Substitutions in a nanobody designed against a RecG wedge domain-containing protein

The starting design was a 116-residue nanobody modelled against one face of a RecG wedge domain-containing protein from Phormidium ambiguum IAM M-71. All structures and binding effects described here were computed, and none was measured. Numbering runs sequentially along each chain and follows no antibody scheme.

Target: MLGINHSDAKKLTELGLNTITDLLYYFPREHLSILRTRISEARTGEYVTIAGKIVNHVIFDCRKKPKLTLQKWIVRDKTGRITCTQFYNHSYYRSQQWRVEQYELYNPGAIVLVTGKVKQDK

Starting design: QVQLQESGGGLVQAGGSLRLSCVASGRVSGSNYTVWFRQAPGKERKFVAAIAGRRRFYAESVKGRFTISRDNAKNTVHLQMNSLKPEDTAVYYCHSYDEDTAEFYWGKGTQVTVSS

Predicted structure:
Amino acid sequence: MLGINHSDAKKLTELGLNTITDLLYYFPREHLSILRTRISEARTGEYVTIAGKIVNHVIFDCRKKPKLTLQKWIVRDKTGRITCTQFYNHSYYRSQQWRVEQYELYNPGAIVLVTGKVKQDK
Amino acid sequence: QVQLQESGGGLVQAGGSLRLSCVASGRVSGSNYTVWFRQAPGKERKFVAAIAGRRRFYAESVKGRFTISRDNAKNTVHLQMNSLKPEDTAVYYCHSYDEDTAEFYWGKGTQVTVSS
């Protein structure tokens, strides 16, 4: 199973875009296809940018490392789905405010750009 | 395979209460991470509340009115919904993550309708 570690996800509304049509006009189609990698084409060891829809989202705290919090998304495009993971190494990320803001920002159905390094999970 | 089933939805007058349950069945191994989402017609699913270990998190729109809790012996997560408003009308979905299998699960949803 392939996944992305150290991802940097950006919701379209943070870029001033409100729909998928806005994304296409903001990035001409030729540049969008060059800038992004289809999920099925992602290869271990590459740094990629994918565009897709959030299917799942969870945030949880590592029991053995008290300041480590993990955030996981499953992102889907027309070619597949991939797990994206972000690591947070500070107790702030266990706070009510930050966690609620993340859940409210990254709802299932939101369209995001995710940049990160592809890793083999196993 | 974990299967999630929501129950407890229904029709209620504004100001009323409902208690939703999300029961996990099948082979469950450490699913301590459950999130409730709700979806009004024509809208995306929106975060309602989450329980992760002993920590509980609530969307601002439901804080003080809703309480999430877990019964580990029955693999059940509850959402107690008090002081219901018409804008709480939605299909409510439970969503969980099993850390041991690295798998996500959705329930099929339960309808909550709050009449004015």
């Amino acid at each position: 199973m392939l996944g992305i570690n150290h991802s940097d996800a950006k919701k379209l509304t943070e870029l001033g875009l409100n729909t998928i049509t806005d994304l296409l006009y903001y990035f001409p189609r030729e540049h969008l296809s060059i800038l992004r990698t289809r999920i099925s084409e992602a290869r271990t060891g590459e740094y990629v940018t994918i565009a897709g829809k959030i299917v799942n989202h969870v945030i949880f705290d590592c029991r053995k490392k008290p300041k480590l919090t993990l955030q996981k998304w499953i992102v889907r495009d027309k070619t597949g789905r991939i797990t994206c993971t972000q690591f947070y190494n500070h107790s702030y990320y266990r706070s009510q405010q930050w966690r609620v803001e993340q859940y409210e920002l990254y709802n299932p159905g939101a369209i995001v750009l995710v940049t990160g390094k592809v890793k083999q999970d196993k | 395979q974990v299967q999630l089933q929501e129950s407890g939805g229904g029709l209620v007058q504004a100001g009323g209460s409902l208690r939703l349950s999300c029961v996990a069945s099948g082979r469950v191994s450490g699913s301590n991470y459950t999130v409730w989402f709700r979806q009004a017609p024509g809208k995306e699913r929106k975060f309602v509340a989450a329980i992760a270990g002993r920590r509980r998190f609530y969307a601002e729109s439901v804080k003080g009115r809703f309480t999430i809790s877990r019964d580990n012996a029955k693999n059940t997560v509850h959402l107690q919904m008090n002081s219901l408003k018409p804008e709480d009308t939605a299909v409510y979905y439970c969503h969980s993550y099993d850390e041991d299998t690295a798998e996500f699960y959705w329930g099929k949803g339960t309808q909550v309708t709050v009449s004015s």

The binder's CDR3 lay across the target's strands, with Tyr97 against target Val58, Phe60 and Lys72, and Phe104 against target Asn56, Val58 and Ile74. CDR1 also reached target Phe60 through Tyr33. CDR2 and the framework covered the target's helical stretch from Arg94 to Glu104, and binder Arg55 formed a salt bridge with target Asp61. Each step was compared with the reference, the best design up to that point.

Step 1 changed phenylalanine 57 to tyrosine and tyrosine 58 to leucine in CDR2, and the modelled interaction got stronger. Tyr57 kept the ring's contacts with target Gln96 and Arg99, reached target Val100, and hydrogen-bonded to Arg99 and the backbone of target Arg94, replacing a bond from binder Arg55. Position 58 stayed peripheral. The added hydroxyl may have helped, though neither substitution was tested alone. Both were carried into the new reference.

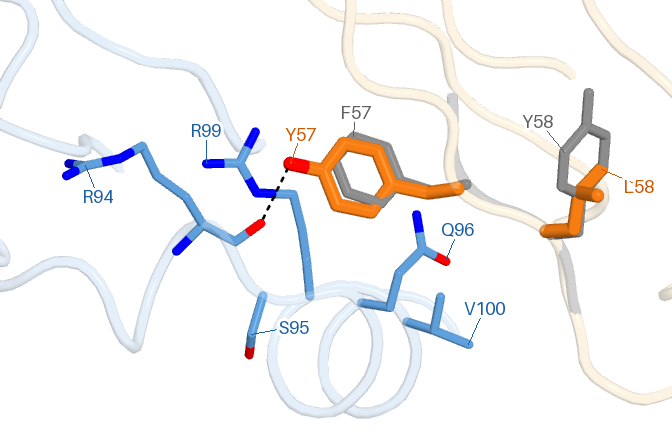
Phenylalanine 57 to tyrosine and tyrosine 58 to leucine near target Arg94, Gln96 and Arg99, with old side chains gray, new ones orange and target residues blue. Each close-up shows one of several predicted models, with close polar atoms joined by dashes; some don't hold up in repeat predictions, and the text doesn't count them.

Step 2, alanine 59 to glutamate with tyrosine 97 to tryptophan, came out behind in the prediction. Tryptophan met the same three target residues as tyrosine, so its extra bulk found no new partner. Glu59 placed a negative charge beside target Glu104, a plausible source of repulsion, and binder Glu99 lost a hydrogen bond to the backbone of target Arg63.

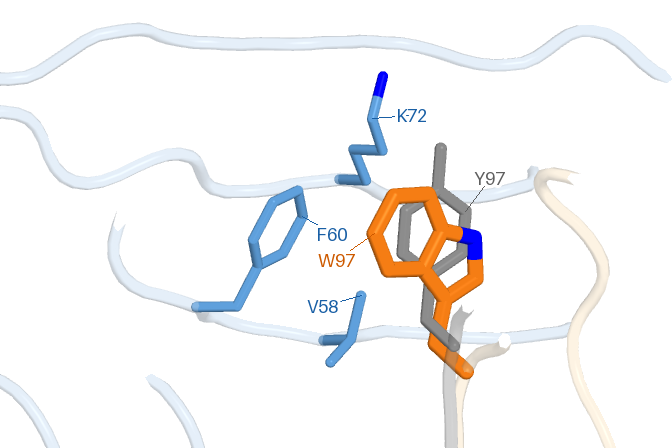
Tyrosine 97 to tryptophan, with target Val58, Phe60 and Lys72.

In step 3, glutamate 99 to arginine and phenylalanine 104 to leucine had a strongly negative predicted effect. Glutamate had formed a salt bridge with target Arg63, whereas arginine brought like charges together. Leucine retained target Asn56 but lost the ring's contacts with Val58, Lys72 and Ile74. Either repulsion or poorer packing could have been responsible.

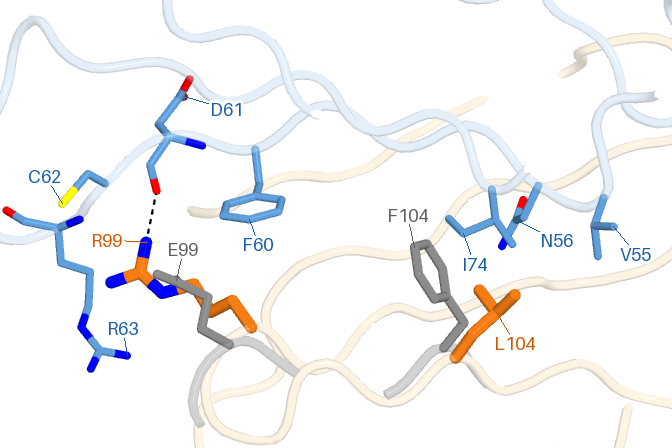
Glutamate 99 to arginine and phenylalanine 104 to leucine, with target Asn56, Phe60, Arg63 and Ile74.

Step 4 changed alanine 52 to leucine and arginine 55 to lysine, giving a design expected to be a weaker binder. Arginine had bridged to target Asp61 and rested against target Arg94 despite their shared charge. Lysine only grazed both, and Leu52 made no firm contact to compensate.

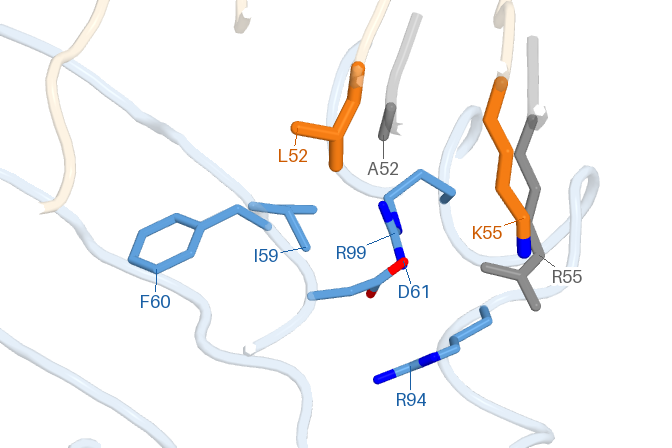
Arginine 55 to lysine and alanine 52 to leucine, with target Phe60, Asp61, Arg94 and Arg99.

Step 5 paired arginine 55 to lysine with serine 31 to aspartate and was predicted to be deleterious. The salt bridge to target Asp61 again disappeared, while Asp31 only brushed target Arg63. The two lysine results suggested that arginine's longer reach and flat guanidinium group mattered beyond its charge.

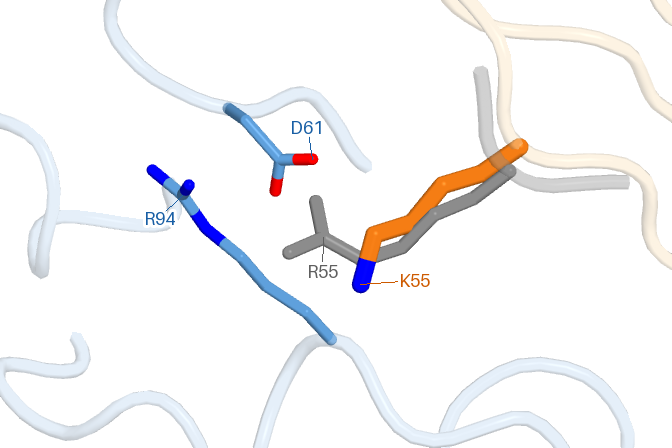
Arginine 55 to lysine, with target Asp61 and Arg94.

With serine 31 to asparagine and glutamate 99 to phenylalanine in step 6, the modelled interaction got weaker. Phenylalanine gave up glutamate's contact with target Phe60 and its polar bonds to Arg63, and binder Asp100 lost its own salt bridge to that arginine. Asn31 scarcely reached the target. A hydrophobic ring seemed poorly suited to this charged loop.

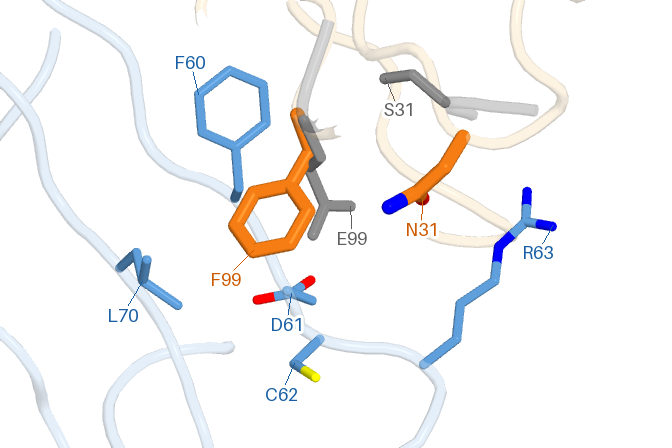
Glutamate 99 to phenylalanine and serine 31 to asparagine, with target Phe60, Arg63 and Leu70.

Step 7, tyrosine 57 to asparagine with glutamate 99 to serine, came out far behind in the prediction. Neither shorter side chain held a steady contact, and the binder shifted on the target. Removing links to both the helix and the Arg63 loop may have unsettled the pose.

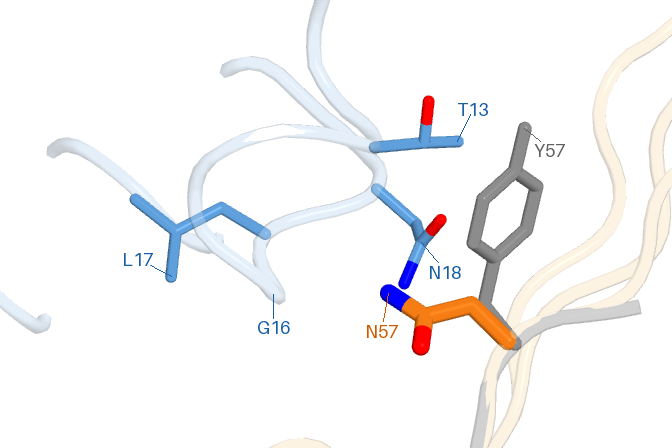
Tyrosine 57 to asparagine, with the old binder laid onto the new pose near target Thr13, Gly16, Leu17 and Asn18.

Step 8 introduced tyrosine 33 to proline and arginine 56 to glutamine, and the predicted effect was positive. Proline kept contact with target Phe60 but not Val58, while Gln56 preserved a backbone hydrogen bond to target Gln96. Binder Ala52 now met target Phe60 and binder Phe104 reached target Thr83, although other contacts were lost. Proline may have stiffened CDR1, or glutamine eased repulsion near the target's arginines, but the contacts did not settle this. The design became the reference, carrying both substitutions forward.

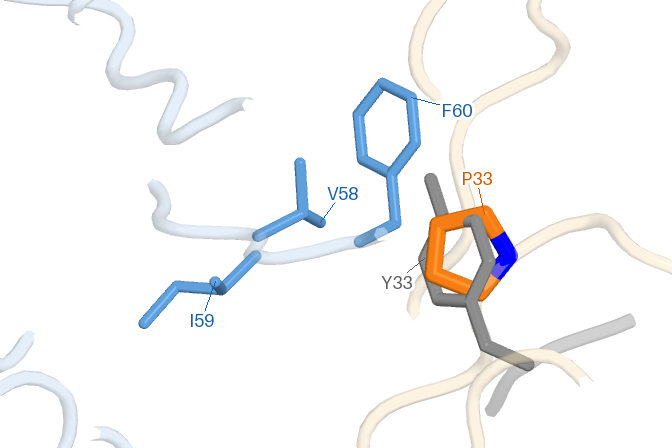
Tyrosine 33 to proline, with target Val58, Ile59 and Phe60.

Serine 29 to glutamate and tyrosine 57 to asparagine, in step 9, were predicted to be neutral. Position 29 remained at the margin near target Arg63. Asn57 lacked tyrosine's hydrogen bonds but touched target Arg99 and Val100, and binder Pro33 and Val35 gained contact with target Val58. Tyrosine was thus apparently dispensable here, and the reference was retained.

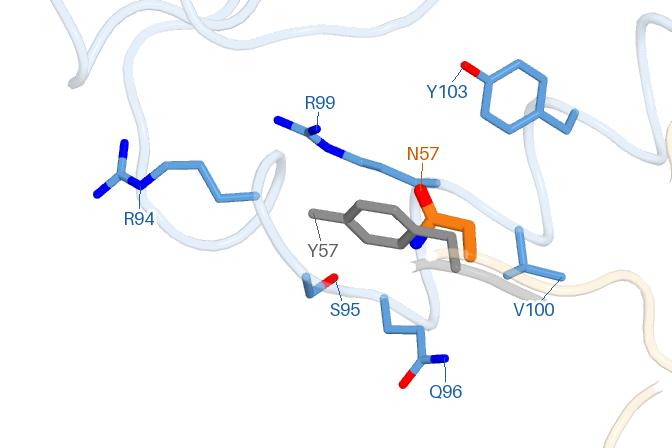
Tyrosine 57 to asparagine, with target Arg94, Arg99, Val100 and Tyr103.

Step 10 changed tyrosine 57 to tryptophan and histidine 95 to threonine, and the design was expected to be a weaker binder. Tryptophan lay along the helix without tyrosine's hydrogen bonds, while Thr95 added one to target Asn56. Binder Ala52, Phe104 and Trp106 each lost a contact. Since asparagine had been tolerated at 57, altered packing seemed a likelier cause than the missing hydroxyl.

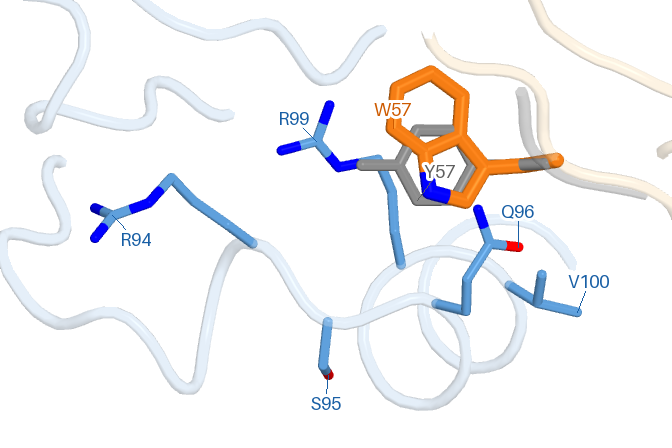
Tyrosine 57 to tryptophan, with target Arg94, Gln96, Arg99 and Val100.

In step 11, glutamine 56 to threonine and tyrosine 57 to alanine left the modelled interaction about as strong as before. Both residues only skimmed the helix, giving up their hydrogen bonds. Binder Arg55 regained its bond to the backbone of target Arg94, and binder Pro33 and Val35 reached target Val58, which may have compensated. The reference was unchanged.

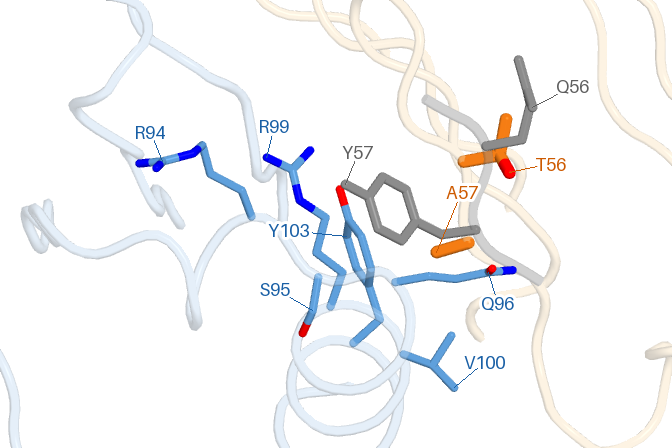
Tyrosine 57 to alanine and glutamine 56 to threonine, with target Arg94, Gln96, Arg99 and Val100.

Step 12, serine 31 to threonine with phenylalanine 104 to glutamate, had a negative predicted effect. Thr31 hydrogen-bonded to target Arg63, and the new glutamate formed a salt bridge with target Arg81 but lost the ring's contacts with Lys72 and Thr83. As with leucine earlier, narrower coverage of the strands may have been the cost, which new polar bonds did not repay.

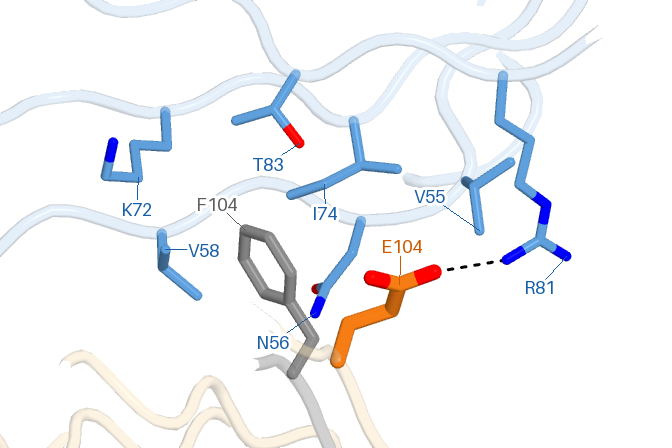
Phenylalanine 104 to glutamate, with target Asn56, Lys72, Ile74, Arg81 and Thr83.

The modelled interaction got much weaker in step 13, which changed leucine 58 to phenylalanine and tyrosine 97 to aspartate. Position 58 still hardly met the target. Asp97 touched target Val58 and Phe60 but no longer Lys72, and a small charged group probably made a poor cover for those two hydrophobic side chains.

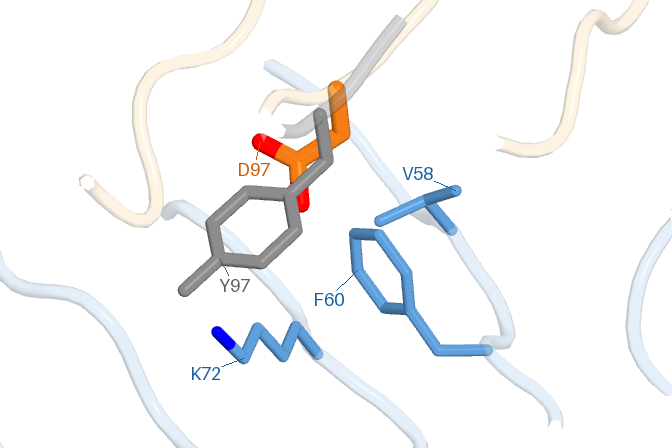
Tyrosine 97 to aspartate, with target Val58, Phe60 and Lys72.

Step 14 combined alanine 59 to serine with tyrosine 97 to lysine and was predicted to be strongly deleterious. Ser59 gained contact with target Glu104. Lys97 reached all three of tyrosine's partners, but offered a flexible chain in place of a flat ring and brought positive charge toward target Lys72. Binder Glu99 also lost its hold on target Arg63. Keeping the same neighbours at 97 was evidently not enough.

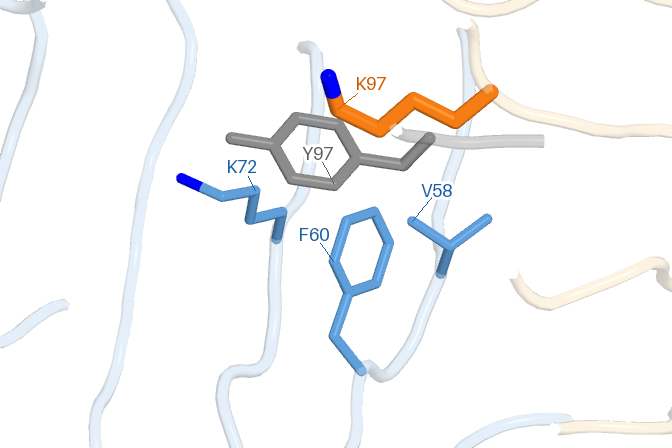
Tyrosine 97 to lysine, with target Val58, Phe60 and Lys72.

For step 15, serine 31 to glutamine and aspartate 100 to valine, the predicted effect was negligible. Valine made no steady contact, removing aspartate's salt bridge to target Arg63, and binder Glu99 also let go of that arginine. Gln31 leaned against it instead, and binder Glu44 gained a salt bridge to target Lys53, possibly balancing the losses. Neither substitution was kept.

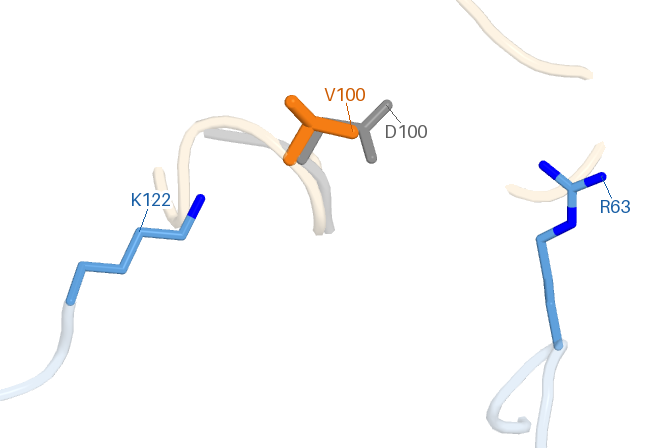
Aspartate 100 to valine, with target Arg63 and Lys122.

Step 16 changed glutamate 99 to aspartate and aspartate 100 to tyrosine and came out level in the prediction. Asp99 kept target Phe60 and traded contacts with Cys62 and Arg63 for a backbone hydrogen bond to target Lys122. Tyr100 found no steady partner. Bonds to Arg63 therefore appeared optional, at least with an acid still at 99. The reference stood.

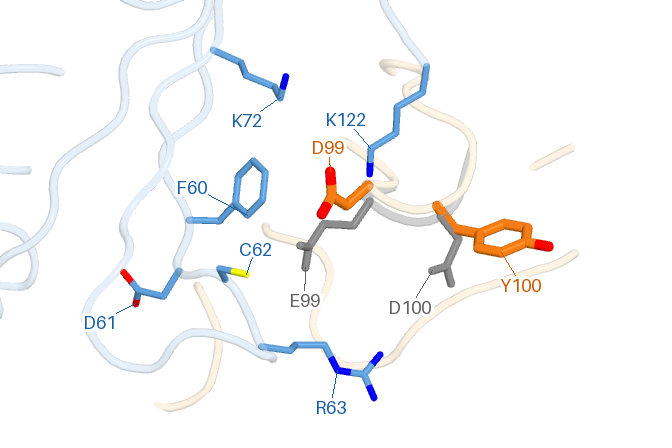
Glutamate 99 to aspartate and aspartate 100 to tyrosine, with target Phe60, Cys62, Arg63 and Lys122.

Step 17, leucine 58 to arginine with tyrosine 97 to asparagine, gave a design expected to be a much weaker binder. Binder Arg58 stayed at the fringe, while Asn97 retained only target Val58, losing Phe60 and Lys72. Binder Ala52 and Glu99 lost contacts too. Because this replacement was uncharged, it suggested that losing the ring was itself costly.

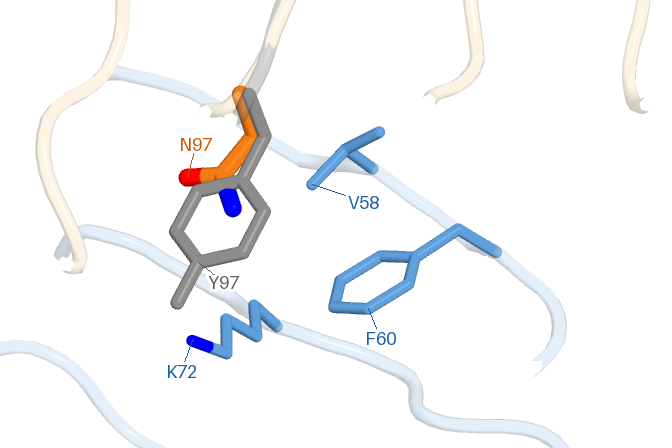
Tyrosine 97 to asparagine, with target Val58, Phe60 and Lys72.

The best design overall was that of step 8, carrying Pro33, Gln56, Tyr57 and Leu58. It came out far ahead of the start in the prediction, with a confidently modelled interface.

Final design: QVQLQESGGGLVQAGGSLRLSCVASGRVSGSNPTVWFRQAPGKERKFVAAIAGRRQYLAESVKGRFTISRDNAKNTVHLQMNSLKPEDTAVYYCHSYDEDTAEFYWGKGTQVTVSS

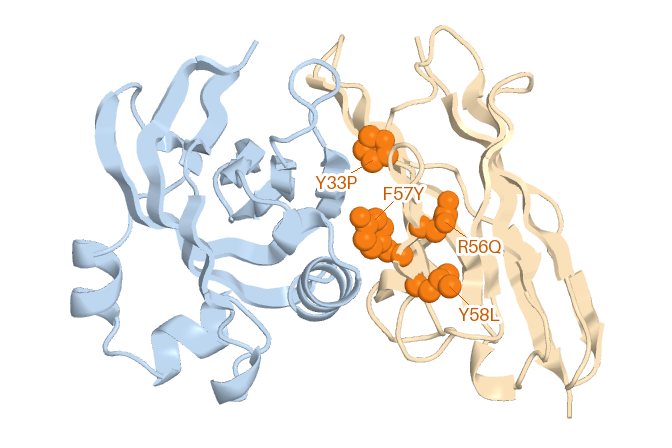
The final complex, with the target pale blue, the binder pale orange and side chains differing from the start as orange spheres.

Although substitutions always came in pairs, the predictions most consistently favored aromatic cover for the target's strands: binder Tyr97 over target Val58, Phe60 and Lys72, and binder Phe104 over target Asn56, Ile74 and Thr83. They also favored an acid at binder position 99 beside target Phe60, and arginine at 55 near target Arg94. Binder Val35, Phe37, Phe47 and Ala50 supplied hydrophobic contact with target Tyr103 and Pro108, but were never varied.

Proline at binder position 33 with glutamine at 56 was favored, as was tyrosine at 57 with leucine at 58. Position 57 nonetheless tolerated small residues, and 100 did not need its charge. The predictions argued against charged or small polar residues at 97, leucine or glutamate at 104, lysine at 55, and non-acidic residues at 99. More tentatively, they disfavored tryptophan at 57 or 97 and an acid at 59 facing target Glu104.